# Substitutions in a minibinder against a Nocardia ANTAR domain-containing protein

The surface this binder covers is mostly helical, with a hydrophobic patch, several glutamates and an adjoining loop. It belongs to an ANTAR domain-containing protein from Nocardia, possibly shown here as a single domain.

Target sequence: MGYTAEQRQGAWLEAIAVVEALRAGDKTLARQVLATSPHPGPALDGVLRLTSVLLHSIPPTQIDSLLTVAYRSAPPPPIPHPPHLP

The 73-residue binder meets it mainly through its first two helices.

Starting sequence: SVPRRTLRILGRKVERAARGSESVFREQTRHVIRVLKAEYSKRAIRGAMEYFARKAGPRAELFRRVAEAALNA

Backbone model:
Amino acid sequence: MGYTAEQRQGAWLEAIAVVEALRAGDKTLARQVLATSPHPGPALDGVLRLTSVLLHSIPPTQIDSLLTVAYRSAPPPPIPHPPHLP
Amino acid sequence: SVPRRTLRILGRKVERAARGSESVFREQTRHVIRVLKAEYSKRAIRGAMEYFARKAGPRAELFRRVAEAALNA
């Protein structure tokens, strides 16, 4: 599937905003940016790329330890939806 | 009112969008307003308009026009 350079640029700005929101601990804002995106596929792609870069900058043993704990944990509750969105 | 953290994050988005094409800038401006409308009143969003317009730099007037249209859509 092809996207224009403009669509990719817009989606990239959306992906950066998602990561910045997550860094600030604001999962609701991060979810809103994706949920209302005009380019949800490319925006998600951008988030995956940034997440991959971030994970590769962390020592692998630290990631393995976190994931071990995560596998033992119950799923967290869903991130809240604002009342005006599906 | 819109929290400072939200203003900072979305403001950077506006600032960066203003460096690109007008088409991207218009689209991203509408998107910022849609994100805000999900959680904040029109009054609260209008209170943030000058902050975002300042982030738009030379495109401040275009931001105001597109954002106001999106707010009222």

Every structure and outcome here is a computed estimate, and none has been measured. Each candidate is built on the baseline, the best design so far. Residues belong to the binder unless marked as the target's.

## E27→Y

Is E27→Y beneficial, detrimental or neutral?

Prediction: Detrimental. E27, in helix 2, rests against target loop residues P38 and H39 and hydrogen-bonds to the histidine. Tyrosine yields no reliable pose, perhaps because its ring cannot reproduce that bond.

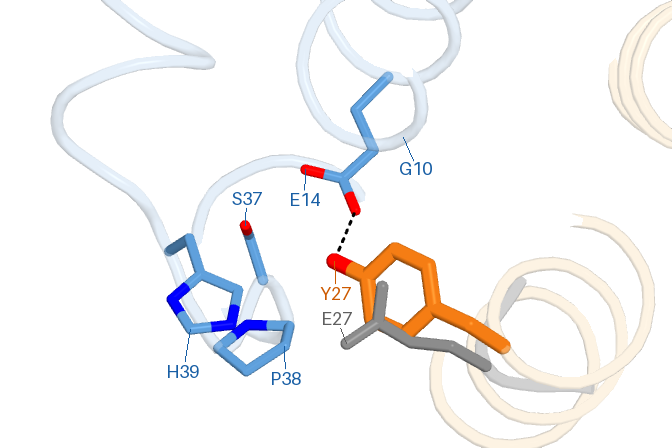
E27→Y near target P38 and H39, with the old side chain gray, the new one orange and target residues blue. Throughout, dashed lines are the polar contacts of just the one model drawn; the discussion ignores those that don't recur across predictions.

## T6→M + V24→K

Does T6→M + V24→K bind worse than the baseline?

Prediction: Yes, far worse. In the baseline, T6 in helix 1 touches target L29, and V24 in helix 2 touches target E6. Longer side chains may crowd these sites, but the candidate's placement is uncertain and either could be responsible.

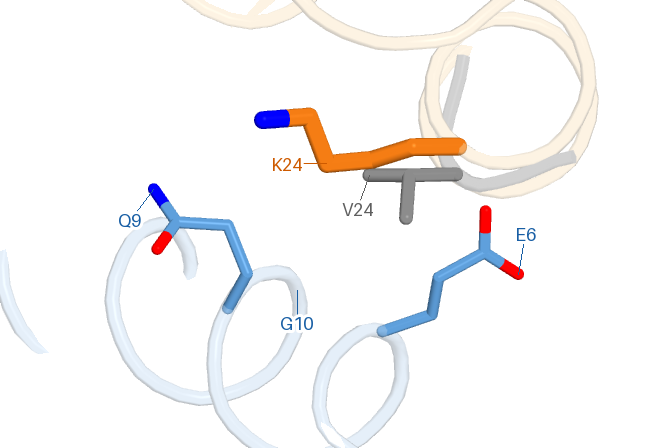
V24→K near target E6, Q9 and G10.

## K13→R + V24→E

Which way does affinity move with K13→R + V24→E?

Prediction: Sharply downward. K13, in helix 1, lies against target L13 and E14. Arginine keeps its charge, whereas glutamate at 24 might repel target E6. No dependable pose confirms this, and the two effects cannot be separated.

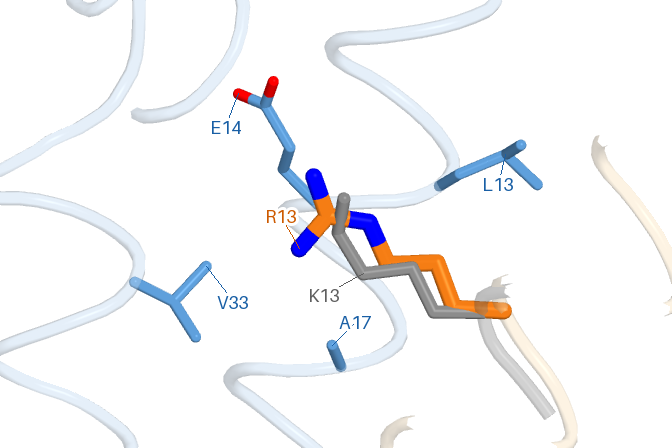
K13→R near target L13, E14 and A17.

## H31→N

With H31→N, would the binder hold on more firmly?

Prediction: No, less firmly. H31, in helix 2, nestles among target E14, V33, T36, S37 and P38, hydrogen-bonding to the valine's backbone and to the threonine. Asparagine, which leaves the pose unresolved, is probably too small to span this site.

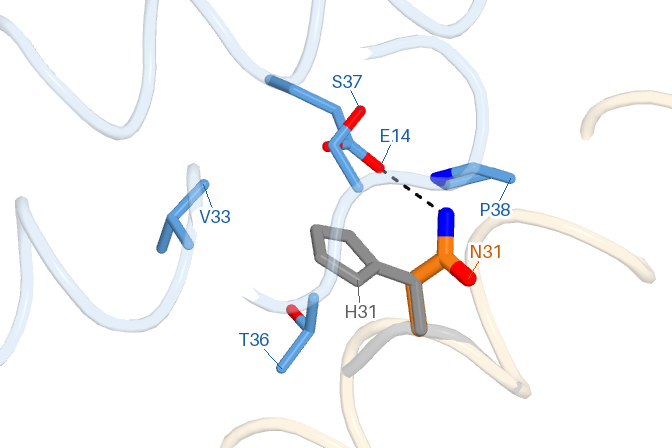
H31→N near target E14, V33 and T36.

## S21→R + V24→H

If we introduce S21→R + V24→H, should we expect improvement?

Prediction: No, expect a steep decline. Loop residue S21 hydrogen-bonds to target E6, which V24 also touches. Arginine could in principle pair with that glutamate, but no convincing complex emerges. One or both replacements may be too bulky.

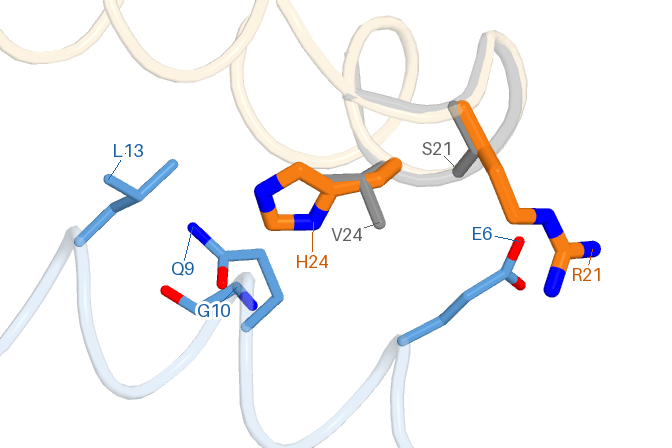
S21→R + V24→H, laid onto the earlier design's pose, near target E6 and Q9.

## A38→V

Which label fits A38→V: beneficial, detrimental or neutral?

Prediction: Beneficial. This helix 2 position trades contacts with target P82 and L85 for packing against target Q32, while R5 gains a salt bridge to target D26. The larger side chain may seat the binder better on the target helix. A38→V joins the baseline.

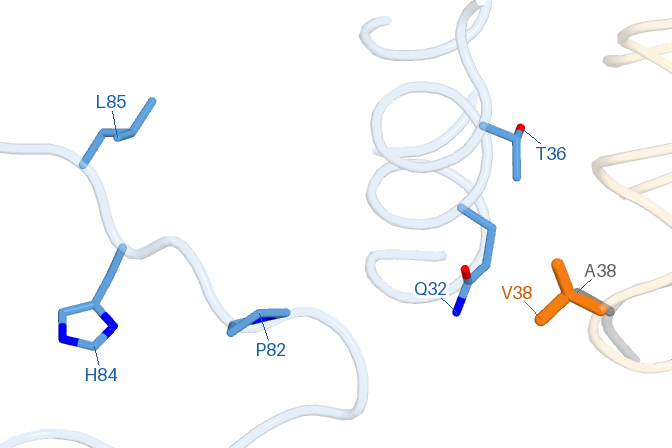
A38→V near target Q32, P82 and L85.

## R34→T

Is the R34→T candidate a worse binder than the baseline?

Prediction: No, they are comparable. In helix 2, arginine's hydrogen bond to the backbone of target T36 gives way to threonine packing on the same residue, apparently an even exchange. The baseline keeps R34.

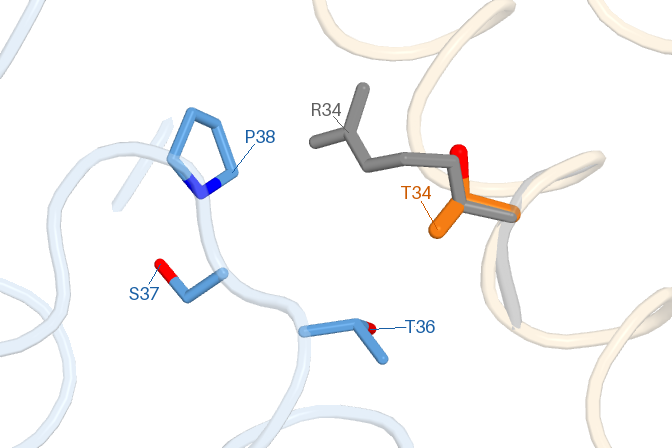
R34→T near target T36, S37 and P38.

## A17→W

Where does A17→W take the affinity?

Prediction: Far downward. A17, in helix 1, only grazes target L13. With tryptophan the binder cannot be placed reliably, suggesting too little room for a large ring.

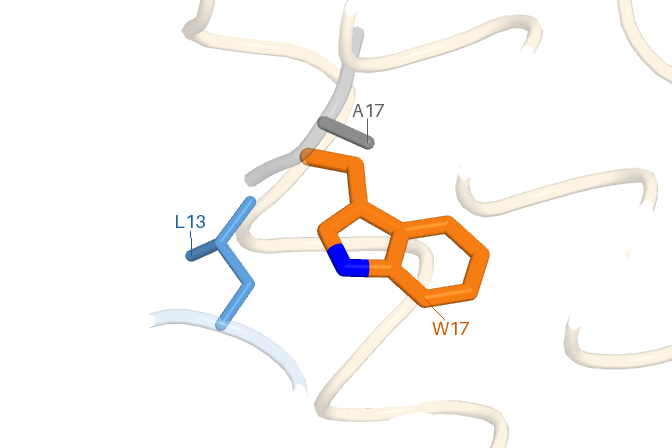
A17→W near target L13.

## Q28→V

Would Q28→V give a firmer grip?

Prediction: No, a much weaker one. Q28, in helix 2, lies over target G10 and E14 and hydrogen-bonds to the glutamate. Valine lacks both the reach and the amide, which may explain why no settled pose appears.

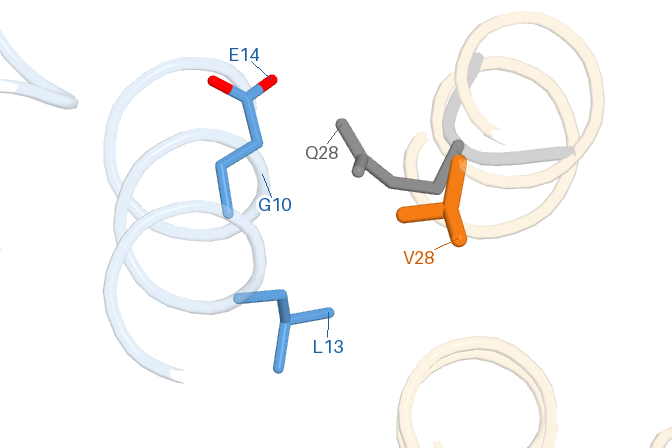
Q28→V near target G10 and E14.

## A17→F + Q28→N

Should we expect A17→F + Q28→N to improve the binder?

Prediction: No, expect a large decline. Phenylalanine adds bulk near target L13, and asparagine shortens the side chain that reaches target E14. The pose is uncertain, and either substitution could account for the loss.

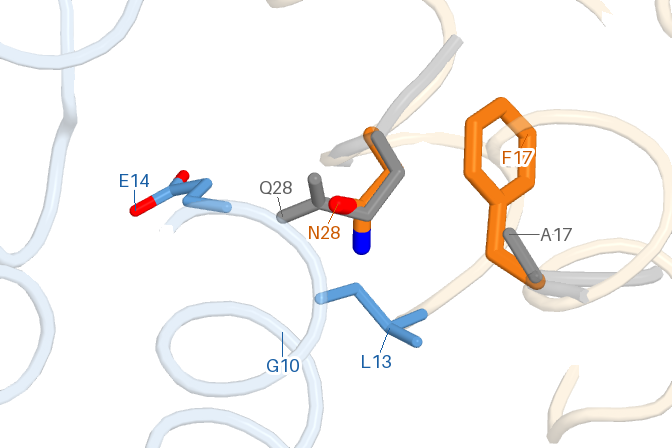
A17→F + Q28→N near target G10, L13 and E14.

## H31→L

Would you call H31→L beneficial, detrimental or neutral?

Prediction: Strongly detrimental. Leucine's side chain cannot make histidine's hydrogen bonds to target V33, T36 and S37, and no clear binding mode remains. Together with the asparagine result, this suggests the site needs both the ring's shape and its polarity.

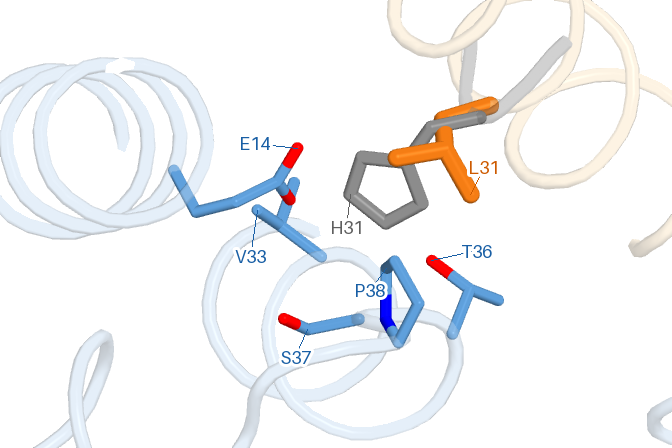
H31→L near target V33, T36 and S37.

## G20→V

Does G20→V make binding worse?

Prediction: No, better. The loop glycine has no steady partner, whereas valine meets target Q9. Elsewhere, R16 gains a salt bridge to target E20, R5 loses its bridge to target D26, and R12 and K13 lose packing on target E20 and L13, respectively. The new contacts or a stiffer loop may outweigh those losses. G20→V is carried forward.

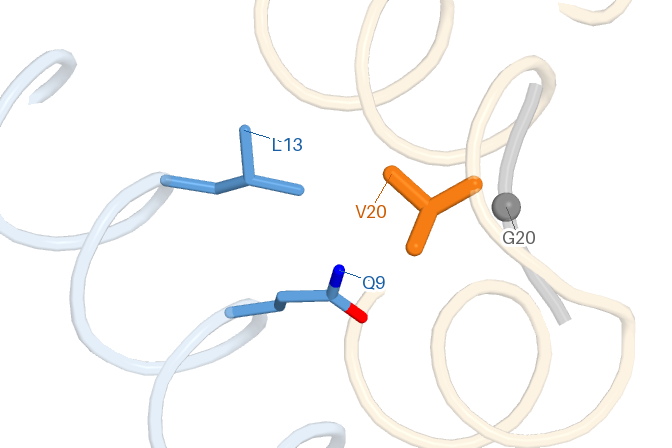
G20→V near target Q9 and L13.

## I9→E + V24→I

In which direction does I9→E + V24→I shift affinity?

Prediction: Steeply downward. I9, in helix 1, covers target E20, A21 and L29, so glutamate would bring charge into a largely nonpolar spot beside another acid. Isoleucine might also crowd target E6. The pose is unreliable, and neither substitution is tested alone.

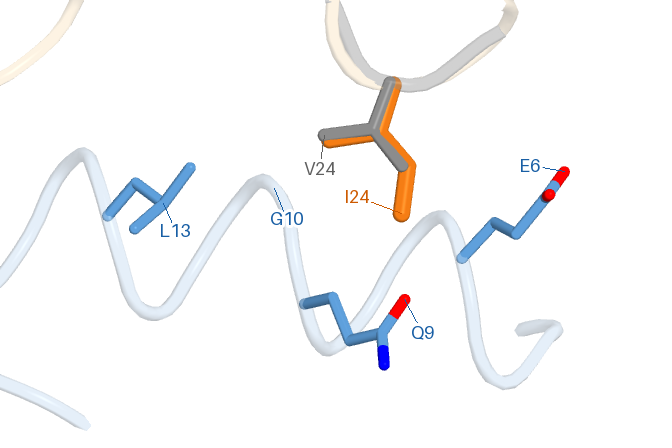
V24→I, laid onto the earlier design's pose, near target E6 and G10.

## P58→G

Would the binder hold the target more tightly with P58→G?

Prediction: No, about as tightly as before. Neither residue at this loop position steadily touches the target. R34 and E39 gain packing on target T36 and Q32, respectively, to no evident advantage. P58 stays.

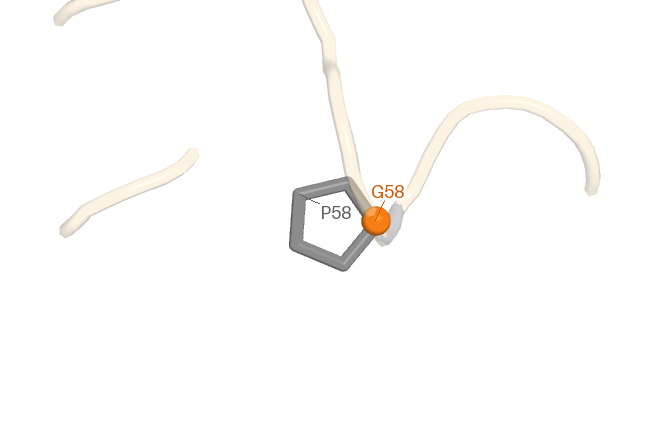
P58→G, with no target residue close enough to draw.

## L7→R + E39→Q

If we make L7→R + E39→Q, should the binder improve?

Prediction: Yes, improvement is expected. Position 7, in helix 1, has no steady target contact before or after, and position 39, in helix 2, only brushes target T28 and Q32 either way. The contacts do not explain the gain, and both substitutions enter the baseline together.

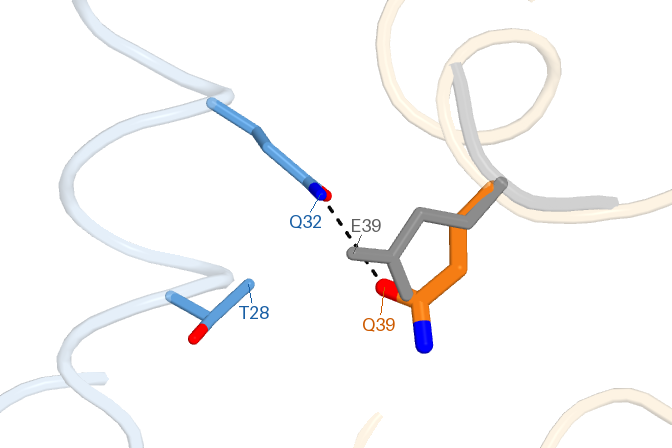
E39→Q near target T28 and Q32.

## Q28→E

Beneficial, detrimental or neutral: which describes Q28→E?

Prediction: Strongly detrimental. Glutamate still sits against target G10 and E14, but the hydrogen bond is gone and two negative charges now lie close together. K13 gains contact with target E14, while E27 moves away from it and loses packing on target H39. As with valine, the missing hydrogen-bond donor is a likely cause.

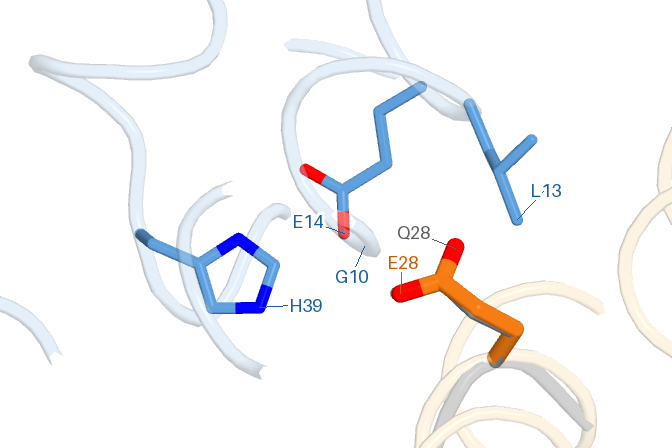
Q28→E near target G10, E14 and H39.

## K13→L

Is binding worse with K13→L?

Prediction: No, it is comparable. Lysine touches target A17, while leucine touches target L13. V38 picks up target P82, Q28 loses target G10, and E27 is no longer close to the like charge of target E14. These shifts seem to cancel, and K13 stays.

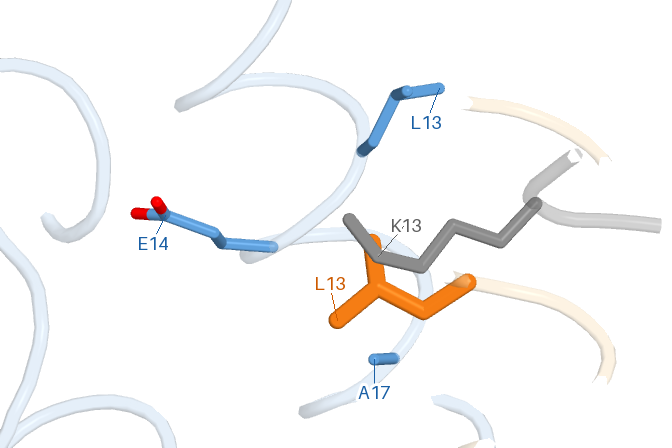
K13→L near target L13, E14 and A17.

## R5→E + K13→L

Which way does R5→E + K13→L move affinity?

Prediction: It stays roughly put. Glutamate at 5, in helix 1, keeps arginine's packing on target A24 but loses the hydrogen bond to its backbone. Leucine again meets target L13. Among other shifts, I9 gains target A17 and R16 loses its bridge to target E20. R5's hydrogen bond appears dispensable here, and the baseline is unchanged.

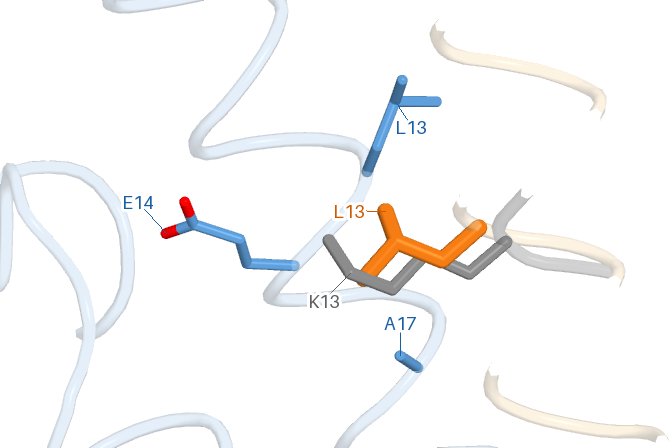
K13→L in this paired candidate, near target L13, E14 and A17.

## What this target wants from a binder

The best design carries L7→R + G20→V + A38→V + E39→Q. It is predicted to bind far better than the start, with a confidently modelled interface.

Final sequence: SVPRRTRRILGRKVERAARVSESVFREQTRHVIRVLKVQYSKRAIRGAMEYFARKAGPRAELFRRVAEAALNA

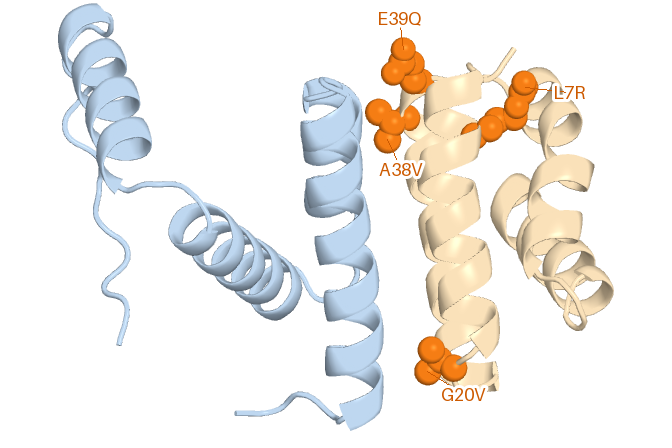
The final complex, with the target pale blue, the binder pale orange and side chains that differ from the start as orange spheres.

The predictions favor a precise polar core on helix 2: glutamine at 28 to bond with target E14, histidine at 31 to fit against target V33, T36 and the following loop, and glutamate at 27 beside target H39. Around it, the best model sets nonpolar I9 against target A21 and L29, and V35 against target V33. R12 and R16 pair with target E20, while the small S21, S23 and V24 surround target E6.

At the edges, valine is favored at 38 and 20, although V20's contact with target Q9 is not evident in the final model. R7 and Q39 are favored as a pair. Positions 5, 13, 34 and 58 tolerate the replacements tried.

The predictions argue against replacing Q28 or H31, especially against an acid at 28, and against large aromatic rings at 17 or 27. Charge at 9 and anything larger than valine at 24 also look risky, though that evidence comes only from paired substitutions.